Interviewer: What is the target, and where does the binder sit on it?

Designer: It is a UspA domain-containing protein from Bacillaceae, possibly just one domain of it. The site is mostly helical, with neighbouring loops and strands, and mixes hydrophobic side chains with acidic ones. A 64-residue minibinder lies against it, mainly using two helices.

Interviewer: The target's sequence is: MRKYTNVLVAYDGSDLSMKALNEAITMAKENPALQIDVVTALNPTAQISSAVVYASILNELRKEAVDLLKVVSDVLYEQLPNHVVRTMVLEGNPGNEIVKYANDHERDLIIMGSRGLNGLREWFLGSVSHAVLQRSHCPVLIIK

The starting binder's is: MSEAERRLFERVRNAEEGQRRFVRRASEAAGDDGELLAHLLQLIANLFGIKFSRAVELYEEERQ

Predicted structure:
Amino acid sequence: MRKYTNVLVAYDGSDLSMKALNEAITMAKENPALQIDVVTALNPTAQISSAVVYASILNELRKEAVDLLKVVSDVLYEQLPNHVVRTMVLEGNPGNEIVKYANDHERDLIIMGSRGLNGLREWFLGSVSHAVLQRSHCPVLIIK
Amino acid sequence: MSEAERRLFERVRNAEEGQRRFVRRASEAAGDDGELLAHLLQLIANLFGIKFSRAVELYEEERQ
């Protein structure tokens, strides 16, 4: 069985992304050298950036992303006090940013849910996981 | 279960409520501006890990 050491979890607050996070935690408990980065992506478009209302909602979404990862960080500190763990909010196209992060930070495995929060059919891939599968240069573990 | 784990569990369980809340905010913010609405729904979809078509479905459900 291949031994991964630099794992990236794509997290969006969904049930499947929670399962992906738990899988990474389980792997880390079996490998003291494993490092976990957890990212969530926000795609602010510049096309409409001049609207004050748009800026307000974008700021609320940024706060939601930061708050989500703060709770994830608390869980990681509690469960894996002796592992290197990091969290980061990415801004841009989610599929592109996740793959770019994995490459830039030399992640050797991406773990993510097959779909997001709303319980789509289990055989159906969400748009972000589909893009990551198409573009990733490292293995991708899809949680169904 | 720790308090942090409880908070994370509650966020996962309540995720659709979050989606609907932001979809309502997007609807209010966009008004009749369909281009702005589409961009806001895409942002919401990306944050919550759902398809754009699902965000549109939620938007339509919230209007009824």
């Amino acid at each position: 069985m291949r031994k991964y050491t630099n794992v990236l979890v794509a997290y969006d607050g969904s049930d499947l992304s929670m399962k992906a996070l738990n899988e990474a935690i389980t792997m880390a408990k079996e490998n003291p050298a494993l490092q976990i980065d957890v990212v969530t992506a926000l795609n602010p478009t510049a096309q409409i950036s001049s609207a004050v209302v748009y800026a307000s909602i974008l700021n609320e979404l940024r706060k939601e992303a930061v708050d989500l990862l703060k709770v994830v960080s608390d869980v990681l500190y509690e469960q894996l006090p002796n592992h290197v763990v990091r969290t980061m909010v990415l801004e841009g196209n989610p599929g592109n940013e996740i793959v770019k992060y994995a490459n830039d930070h030399e992640r050797d495995l991406i773990i993510m849910g097959s779909r997001g929060l709303n319980g789509l059919r289990e055989w159906f891939l969400g748009s972000v996981s589909h893009a990551v599968l198409q573009r990733s240069h490292c293995p991708v573990l899809i949680i169904k | 279960m720790s308090e942090a784990e409880r908070r994370l569990f509650e966020r996962v369980r309540n995720a659709e409520e979050g989606q609907r809340r932001f979809v309502r905010r997007a609807s209010e913010a966009a008004g009749d501006d369909g281009e702005l609405l589409a961009h806001l729904l895409q942002l919401i979809a990306n944050l919550f890990g759902i398809k754009f078509s699902r965000a549109v479905e939620l938007y339509e459900e919230e209007r009824q």

How are the variants compared?

Designer: Each step makes one swap in the incumbent, the best binder so far. The structures are computed rather than measured, as is every verdict on whether binding rises, falls or holds.

Interviewer: After Gly18 to Leu, is the binder predicted to bind more or less avidly?

Designer: Less avidly, by the prediction. Gly18, in the binder's first helix, has no steady contact with the target. The leucine variant cannot be placed reliably, so contacts offer no explanation. The starting design stays.

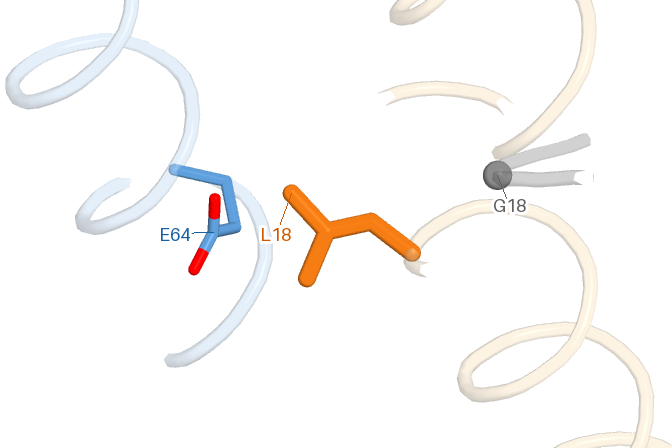
Gly18 to Leu beside the target's Glu64, with the old side chain gray, the new one orange and target residues blue. Only one of the repeated predictions is pictured each time, with dashes for its possible hydrogen bonds; the text follows the consensus of the predictions, so the two can differ.

Interviewer: Does Phe22 to Gln make this a better binder?

Designer: No, it is predicted to be a worse one. Phe22, also in the first helix, rests against the target's Glu60, Leu61 and Glu64. With glutamine, the binding arrangement is uncertain. A polar amide probably makes a poor substitute for that broad nonpolar ring, which we keep.

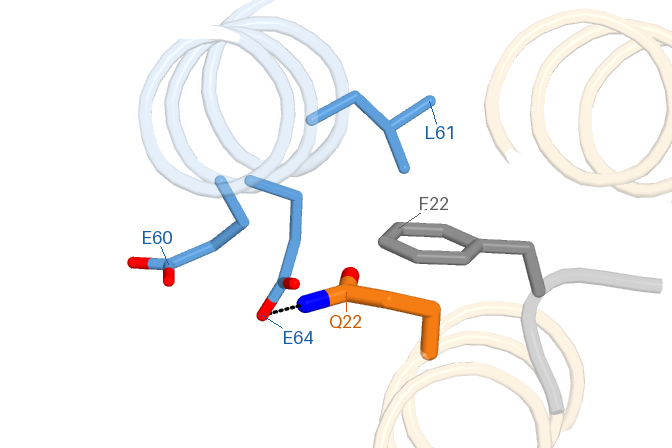
Phe22 to Gln, with the target's Glu60, Leu61 and Glu64.

Interviewer: Does the binder bind better with Phe22 to Ile?

Designer: No, modelled binding is worse. Again, no dependable arrangement emerges to compare with the ring's contacts. Isoleucine is hydrophobic but smaller and branched near the backbone, so the two swaps together suggest that size and shape matter as well as greasiness. Phe22 stays.

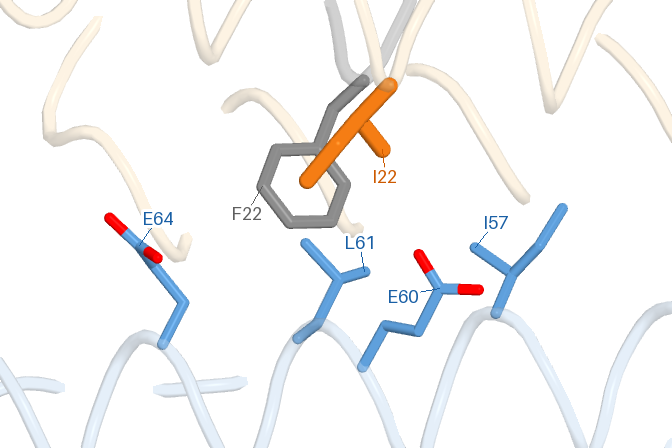
Phe22 to Ile, laid onto the earlier design's pose, with the target's Ile57, Glu60, Leu61 and Glu64.

Interviewer: Does Arg25 to Met improve binding?

Designer: No, it computes as roughly neutral. From the first helix, Arg25 lies against the target's Ile57 and Glu60 and forms a salt bridge with the latter. Methionine keeps only the packing against Glu60. That charge pair may add little, as is common when water competes for the charges. The incumbent keeps arginine.

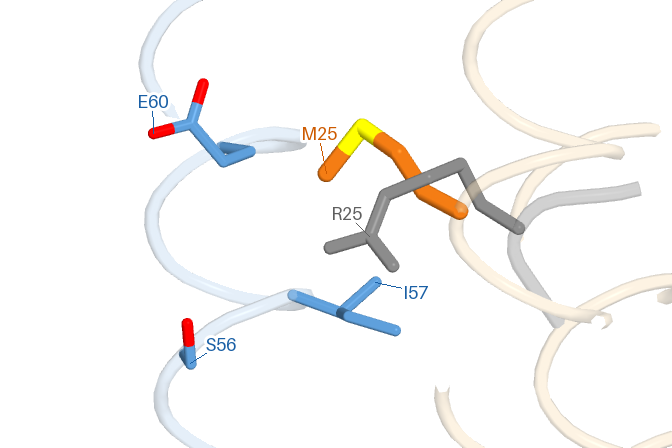
Arg25 to Met, with the target's Ser56, Ile57 and Glu60.

Interviewer: Would you say Leu47 to Tyr favours or disfavours binding?

Designer: It is predicted to favour binding. Leu47, in the second helix, touches the target's Leu61, Glu64 and Ala65. Tyrosine retains those, reaches the target's Leu42 and hydrogen-bonds to the backbone of Ala65. Nearby, the binder's Asn46 gains packing and a backbone hydrogen bond with the target's Asn43, while the binder's Leu43 loses touch with that residue. The ring plausibly fills more space while its hydroxyl anchors it. Tyr47 is carried forward.

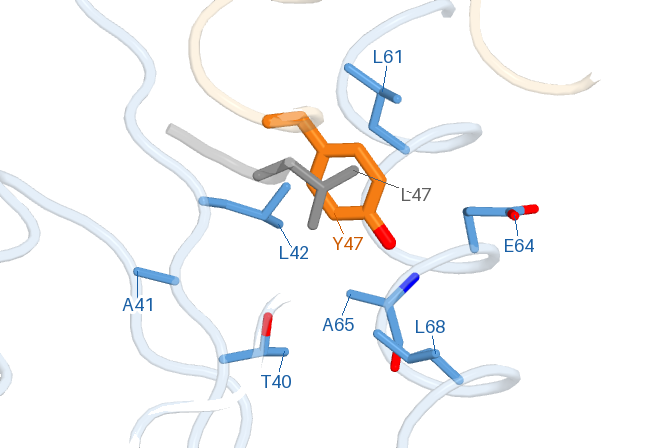
Leu47 to Tyr, with target residues including Leu42, Leu61, Glu64 and Ala65.

Interviewer: Compare the His39 to Leu variant with the incumbent: which is expected to bind more tightly?

Designer: The incumbent, in the model, so histidine stays. His39, in the second helix, contacts the target's Ile48 and Tyr54; leucine reaches only Ile48. The binder's Val12 gains contact with the target's Ser14, apparently without compensating. A flat, partly polar ring may suit this spot better than an aliphatic branch.

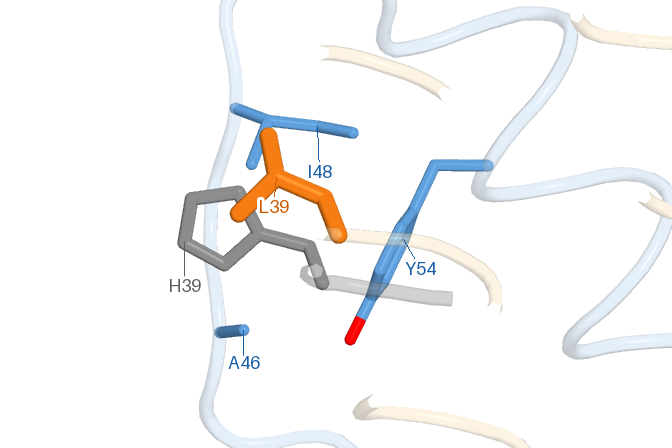
His39 to Leu, with the target's Ala46, Ile48 and Tyr54.

Interviewer: After Leu40 to Val, is binding more or less avid?

Designer: Apparently neither; predicted binding looks unchanged. At this second-helix position, both side chains sit against the target's Tyr54 and Ile57, so the shorter one seems sufficient. With nothing gained, Leu40 remains.

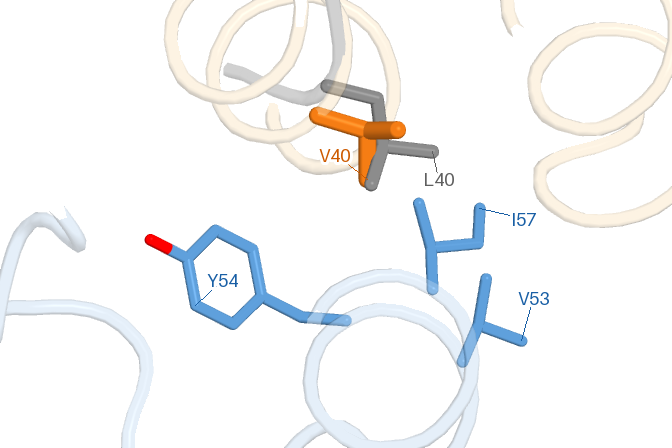
Leu40 to Val, with the target's Val53, Tyr54 and Ile57.

Interviewer: Does Ala15 to Arg make it a better binder?

Designer: Yes, the prediction says it does. Ala15, in the first helix, makes no lasting contact. Arginine extends to a target loop, hydrogen-bonding to the backbone of Asp12 and lying along Gly13 and Ser14. Its length and hydrogen-bond donors seem to recruit surface that alanine cannot reach, and a positive charge suits an acidic loop. Arg15 joins Tyr47 in the incumbent.

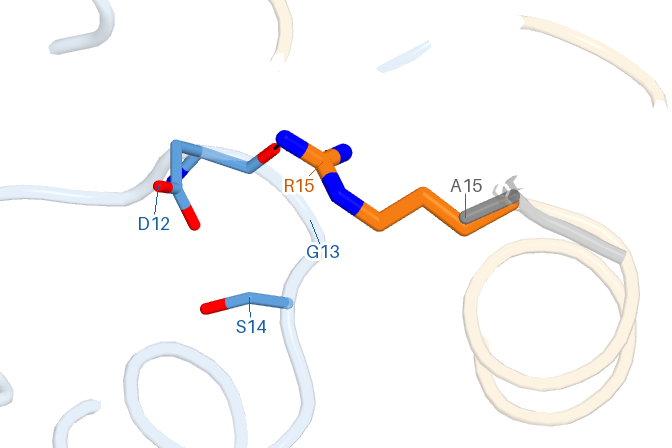
Ala15 to Arg, with the target's Asp12, Gly13 and Ser14.

Interviewer: Does this incumbent bind the target better with Gly18 to Leu?

Designer: Yes, this time modelled binding is better. Where glycine has no stable partner, leucine settles against the target's Glu64, although the binder's Arg21 loses its salt bridge to that glutamate. The same swap does worse in the starting design, so context matters: perhaps Tyr47 and Arg15 hold the binder where leucine can be useful. Leucine also favours a helix more than glycine does. Leu18 is carried forward.

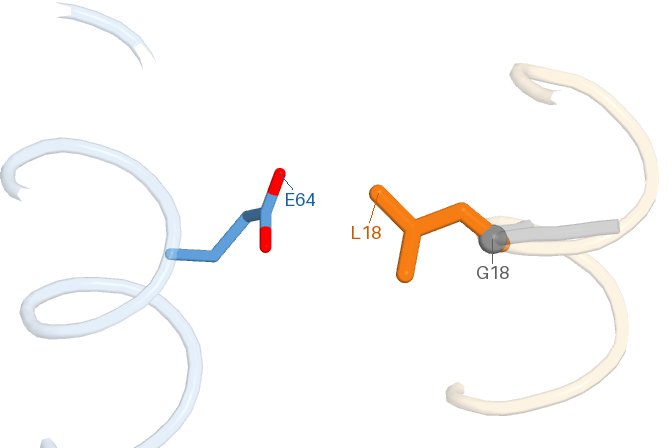
Gly18 to Leu, with the target's Glu64.

Interviewer: Does Ala29 to Ser improve binding?

Designer: No, the expected effect is roughly neutral. Either residue, in the first helix, only grazes the target's Val53 and Ile57, so an added hydroxyl probably has little to gain or disturb. Ala29 stays.

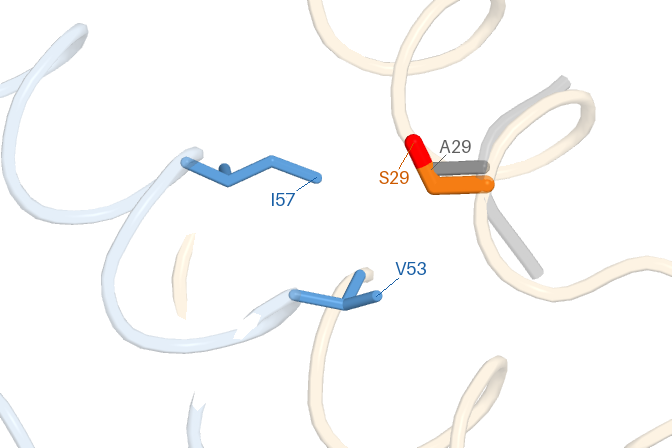
Ala29 to Ser, with the target's Val53 and Ile57.

Interviewer: Does Glu5 to Lys favour or disfavour binding?

Designer: Neither, as computed. Glu5, early in the first helix, hydrogen-bonds to the target's Gln79 but sits near the like charge of its Glu78. Lysine merely brushes those residues and the target's Val75. Relief from repulsion may offset the lost hydrogen bond, or both may matter little. Glu5 is retained.

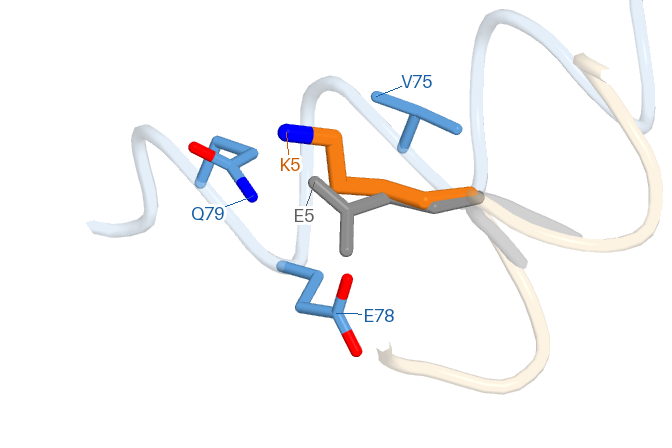
Glu5 to Lys, with the target's Val75, Glu78 and Gln79.

Interviewer: Which binds more tightly, the Leu18 to Val variant or the incumbent?

Designer: Neither; their predictions look equivalent. Valine makes only glancing contact with the target's Glu64, and the binder's Arg21 regains its salt bridge there. Meanwhile, the binder's His39 and Leu43 lose contact with the target's Tyr54 and Pro44, respectively. These shifts may balance out. Leu18 stays.

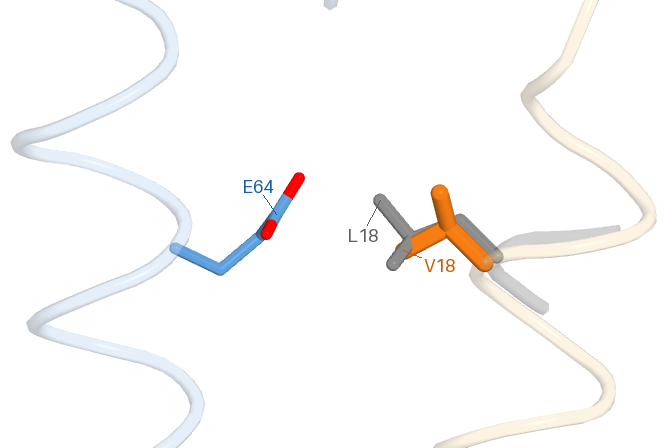
Leu18 to Val, with the target's Glu64.

Interviewer: After Tyr47 to Leu, does the binder bind more or less avidly?

Designer: Far less avidly, the model suggests. Tyrosine nestles among the target's Leu42, Leu61, Glu64 and Ala65 and bonds to the Ala65 backbone, whereas the leucine variant has no trustworthy placement. Arg15 and Leu18 evidently cannot cover for the loss, which supports reading Tyr47 as an anchor. It remains in place.

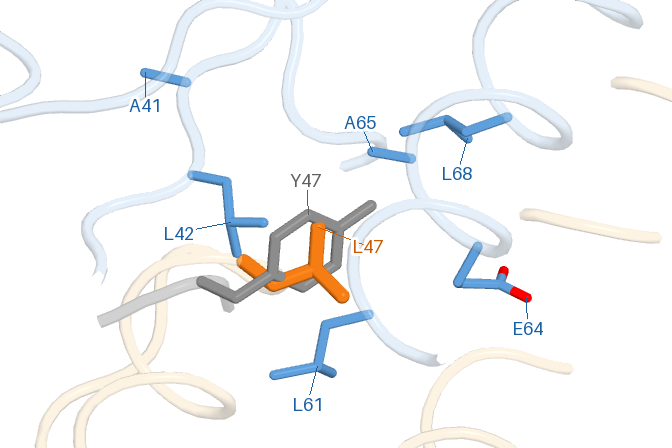
Tyr47 to Leu, with target residues including Leu42, Leu61, Glu64 and Ala65.

Interviewer: Does Arg21 to Lys make a better binder?

Designer: No, it is predicted to be no different. In this incumbent, Arg21 in the first helix has no consistent target partner, and lysine finds none either. The charge is preserved too, so there is probably little at stake. Arg21 stays.

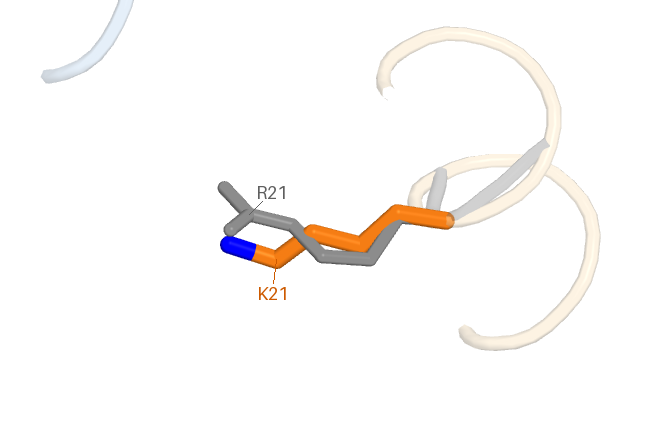
Arg21 to Lys, with no target residue close enough to be drawn.

Interviewer: Is binding better with Phe9 to Arg?

Designer: No, about the same in the model. Phe9, in the first helix, leans on the target's Met18, and so does arginine, presumably through its hydrocarbon stem. The binder's Glu5 also ceases to sit near the target's Glu78, without evident benefit. The incumbent keeps Phe9.

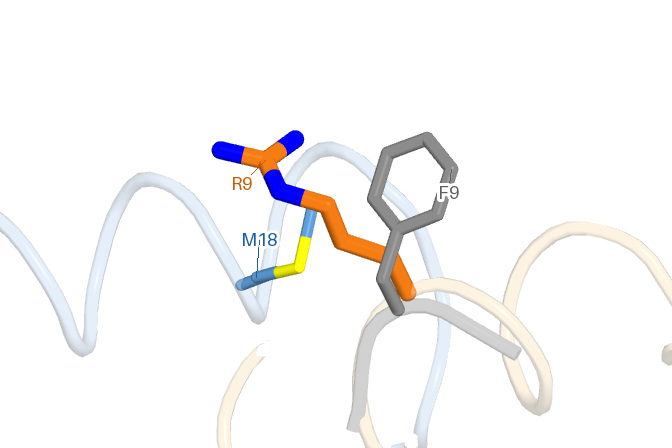
Phe9 to Arg, with the target's Met18.

Interviewer: Does Phe9 to His improve binding?

Designer: No, this step also computes as roughly neutral. Histidine maintains the contact with the target's Met18, while the binder's Arg7 loses its packing against the target's Val71. Quite different side chains appear able to serve here. Phe9 stays.

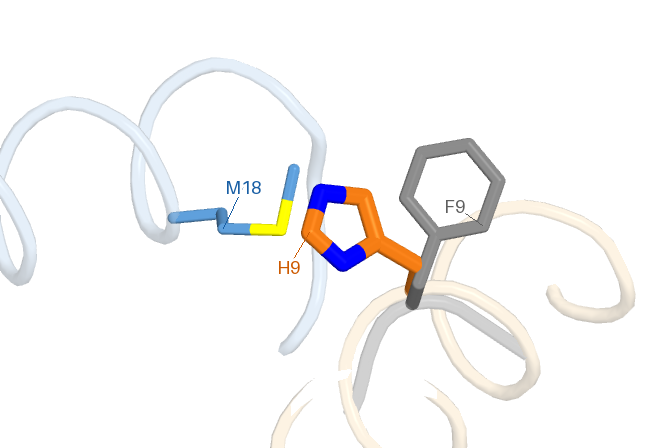
Phe9 to His, with the target's Met18.

Interviewer: Is Ala4 to Leu favourable or unfavourable for binding?

Designer: Strongly unfavourable, according to the prediction. Ala4, near the start of the first helix, fits against the target's Asp74 and Val75. Leucine touches these and the target's Glu78 too, but the binder's Arg7 loses its salt bridge with Asp74, and its Glu5 is no longer near Glu78. I infer that the extra bulk shifts this end of the helix. Touching more residues need not mean fitting better. Ala4 is kept.

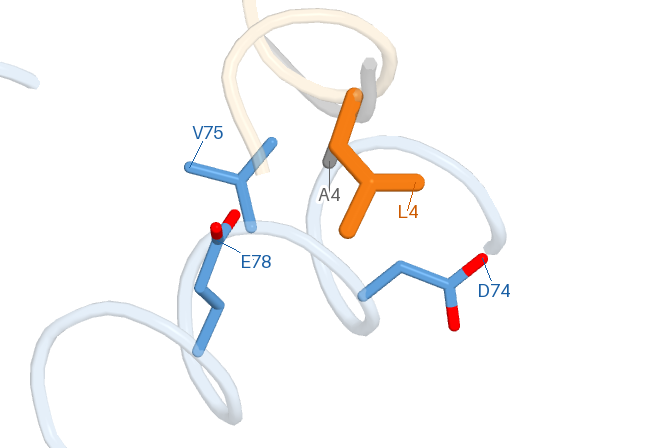
Ala4 to Leu, with the target's Asp74, Val75 and Glu78.

Interviewer: Set the Leu18 to Ile variant beside the incumbent: which binds more tightly?

Designer: Neither; modelled binding looks equivalent. Isoleucine only skims the target's Glu64, where leucine makes fuller contact, and the binder's His39 loses touch with the target's Tyr54. As with valine, close packing against Glu64 seems dispensable, so the benefit may lie largely in replacing a flexible glycine. Leu18 stays.

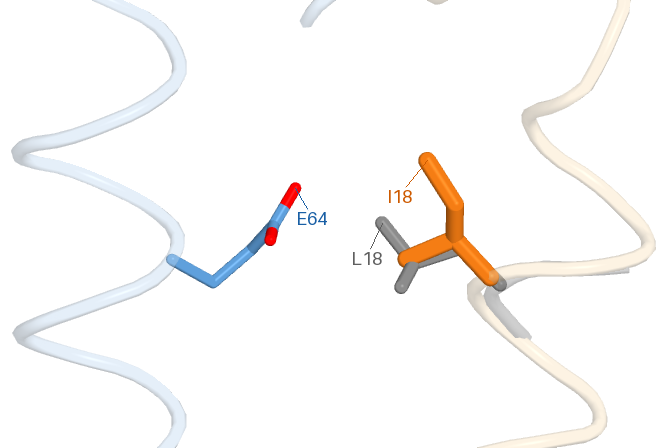
Leu18 to Ile, with the target's Glu64.

Interviewer: Which design comes out best overall?

Designer: The one carrying Leu47 to Tyr, Ala15 to Arg and Gly18 to Leu. It is predicted to bind far better than the start, and its interface is modelled with confidence. Its sequence is: MSEAERRLFERVRNREELQRRFVRRASEAAGDDGELLAHLLQLIANYFGIKFSRAVELYEEERQ

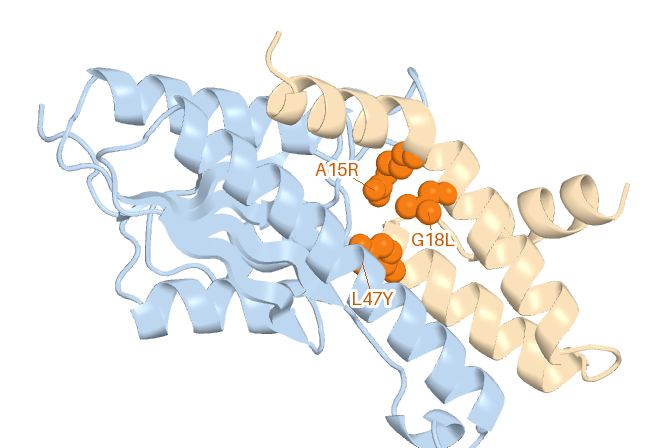
The whole final complex, with the target pale blue, the binder pale orange and the side chains that differ from the start as orange spheres.

Interviewer: So what does this target want from a binder?

Designer: The predictions favour two aromatic anchors around the target's Leu61 and Glu64: the binder's Phe22, and its Tyr47, which adds a hydrogen bond to the target backbone. They favour arginine at binder position 15, reaching the target's Asp12 loop. With those present, position 18 prefers leucine to glycine, and valine or isoleucine does about as well. The binder's second helix covers the patch around the target's Tyr54, with histidine preferred over leucine at position 39 and either leucine or valine at 40.

Binder positions 5, 9, 21, 25 and 29 tolerate the swaps tried, with no predicted gain. The binder's Leu8, Arg11 and Leu43 also sit in the interface, but no step tests them. The predictions argue against trading the ring at 22 for glutamine or isoleucine, and most strongly against leucine in place of either Tyr47 or the small Ala4.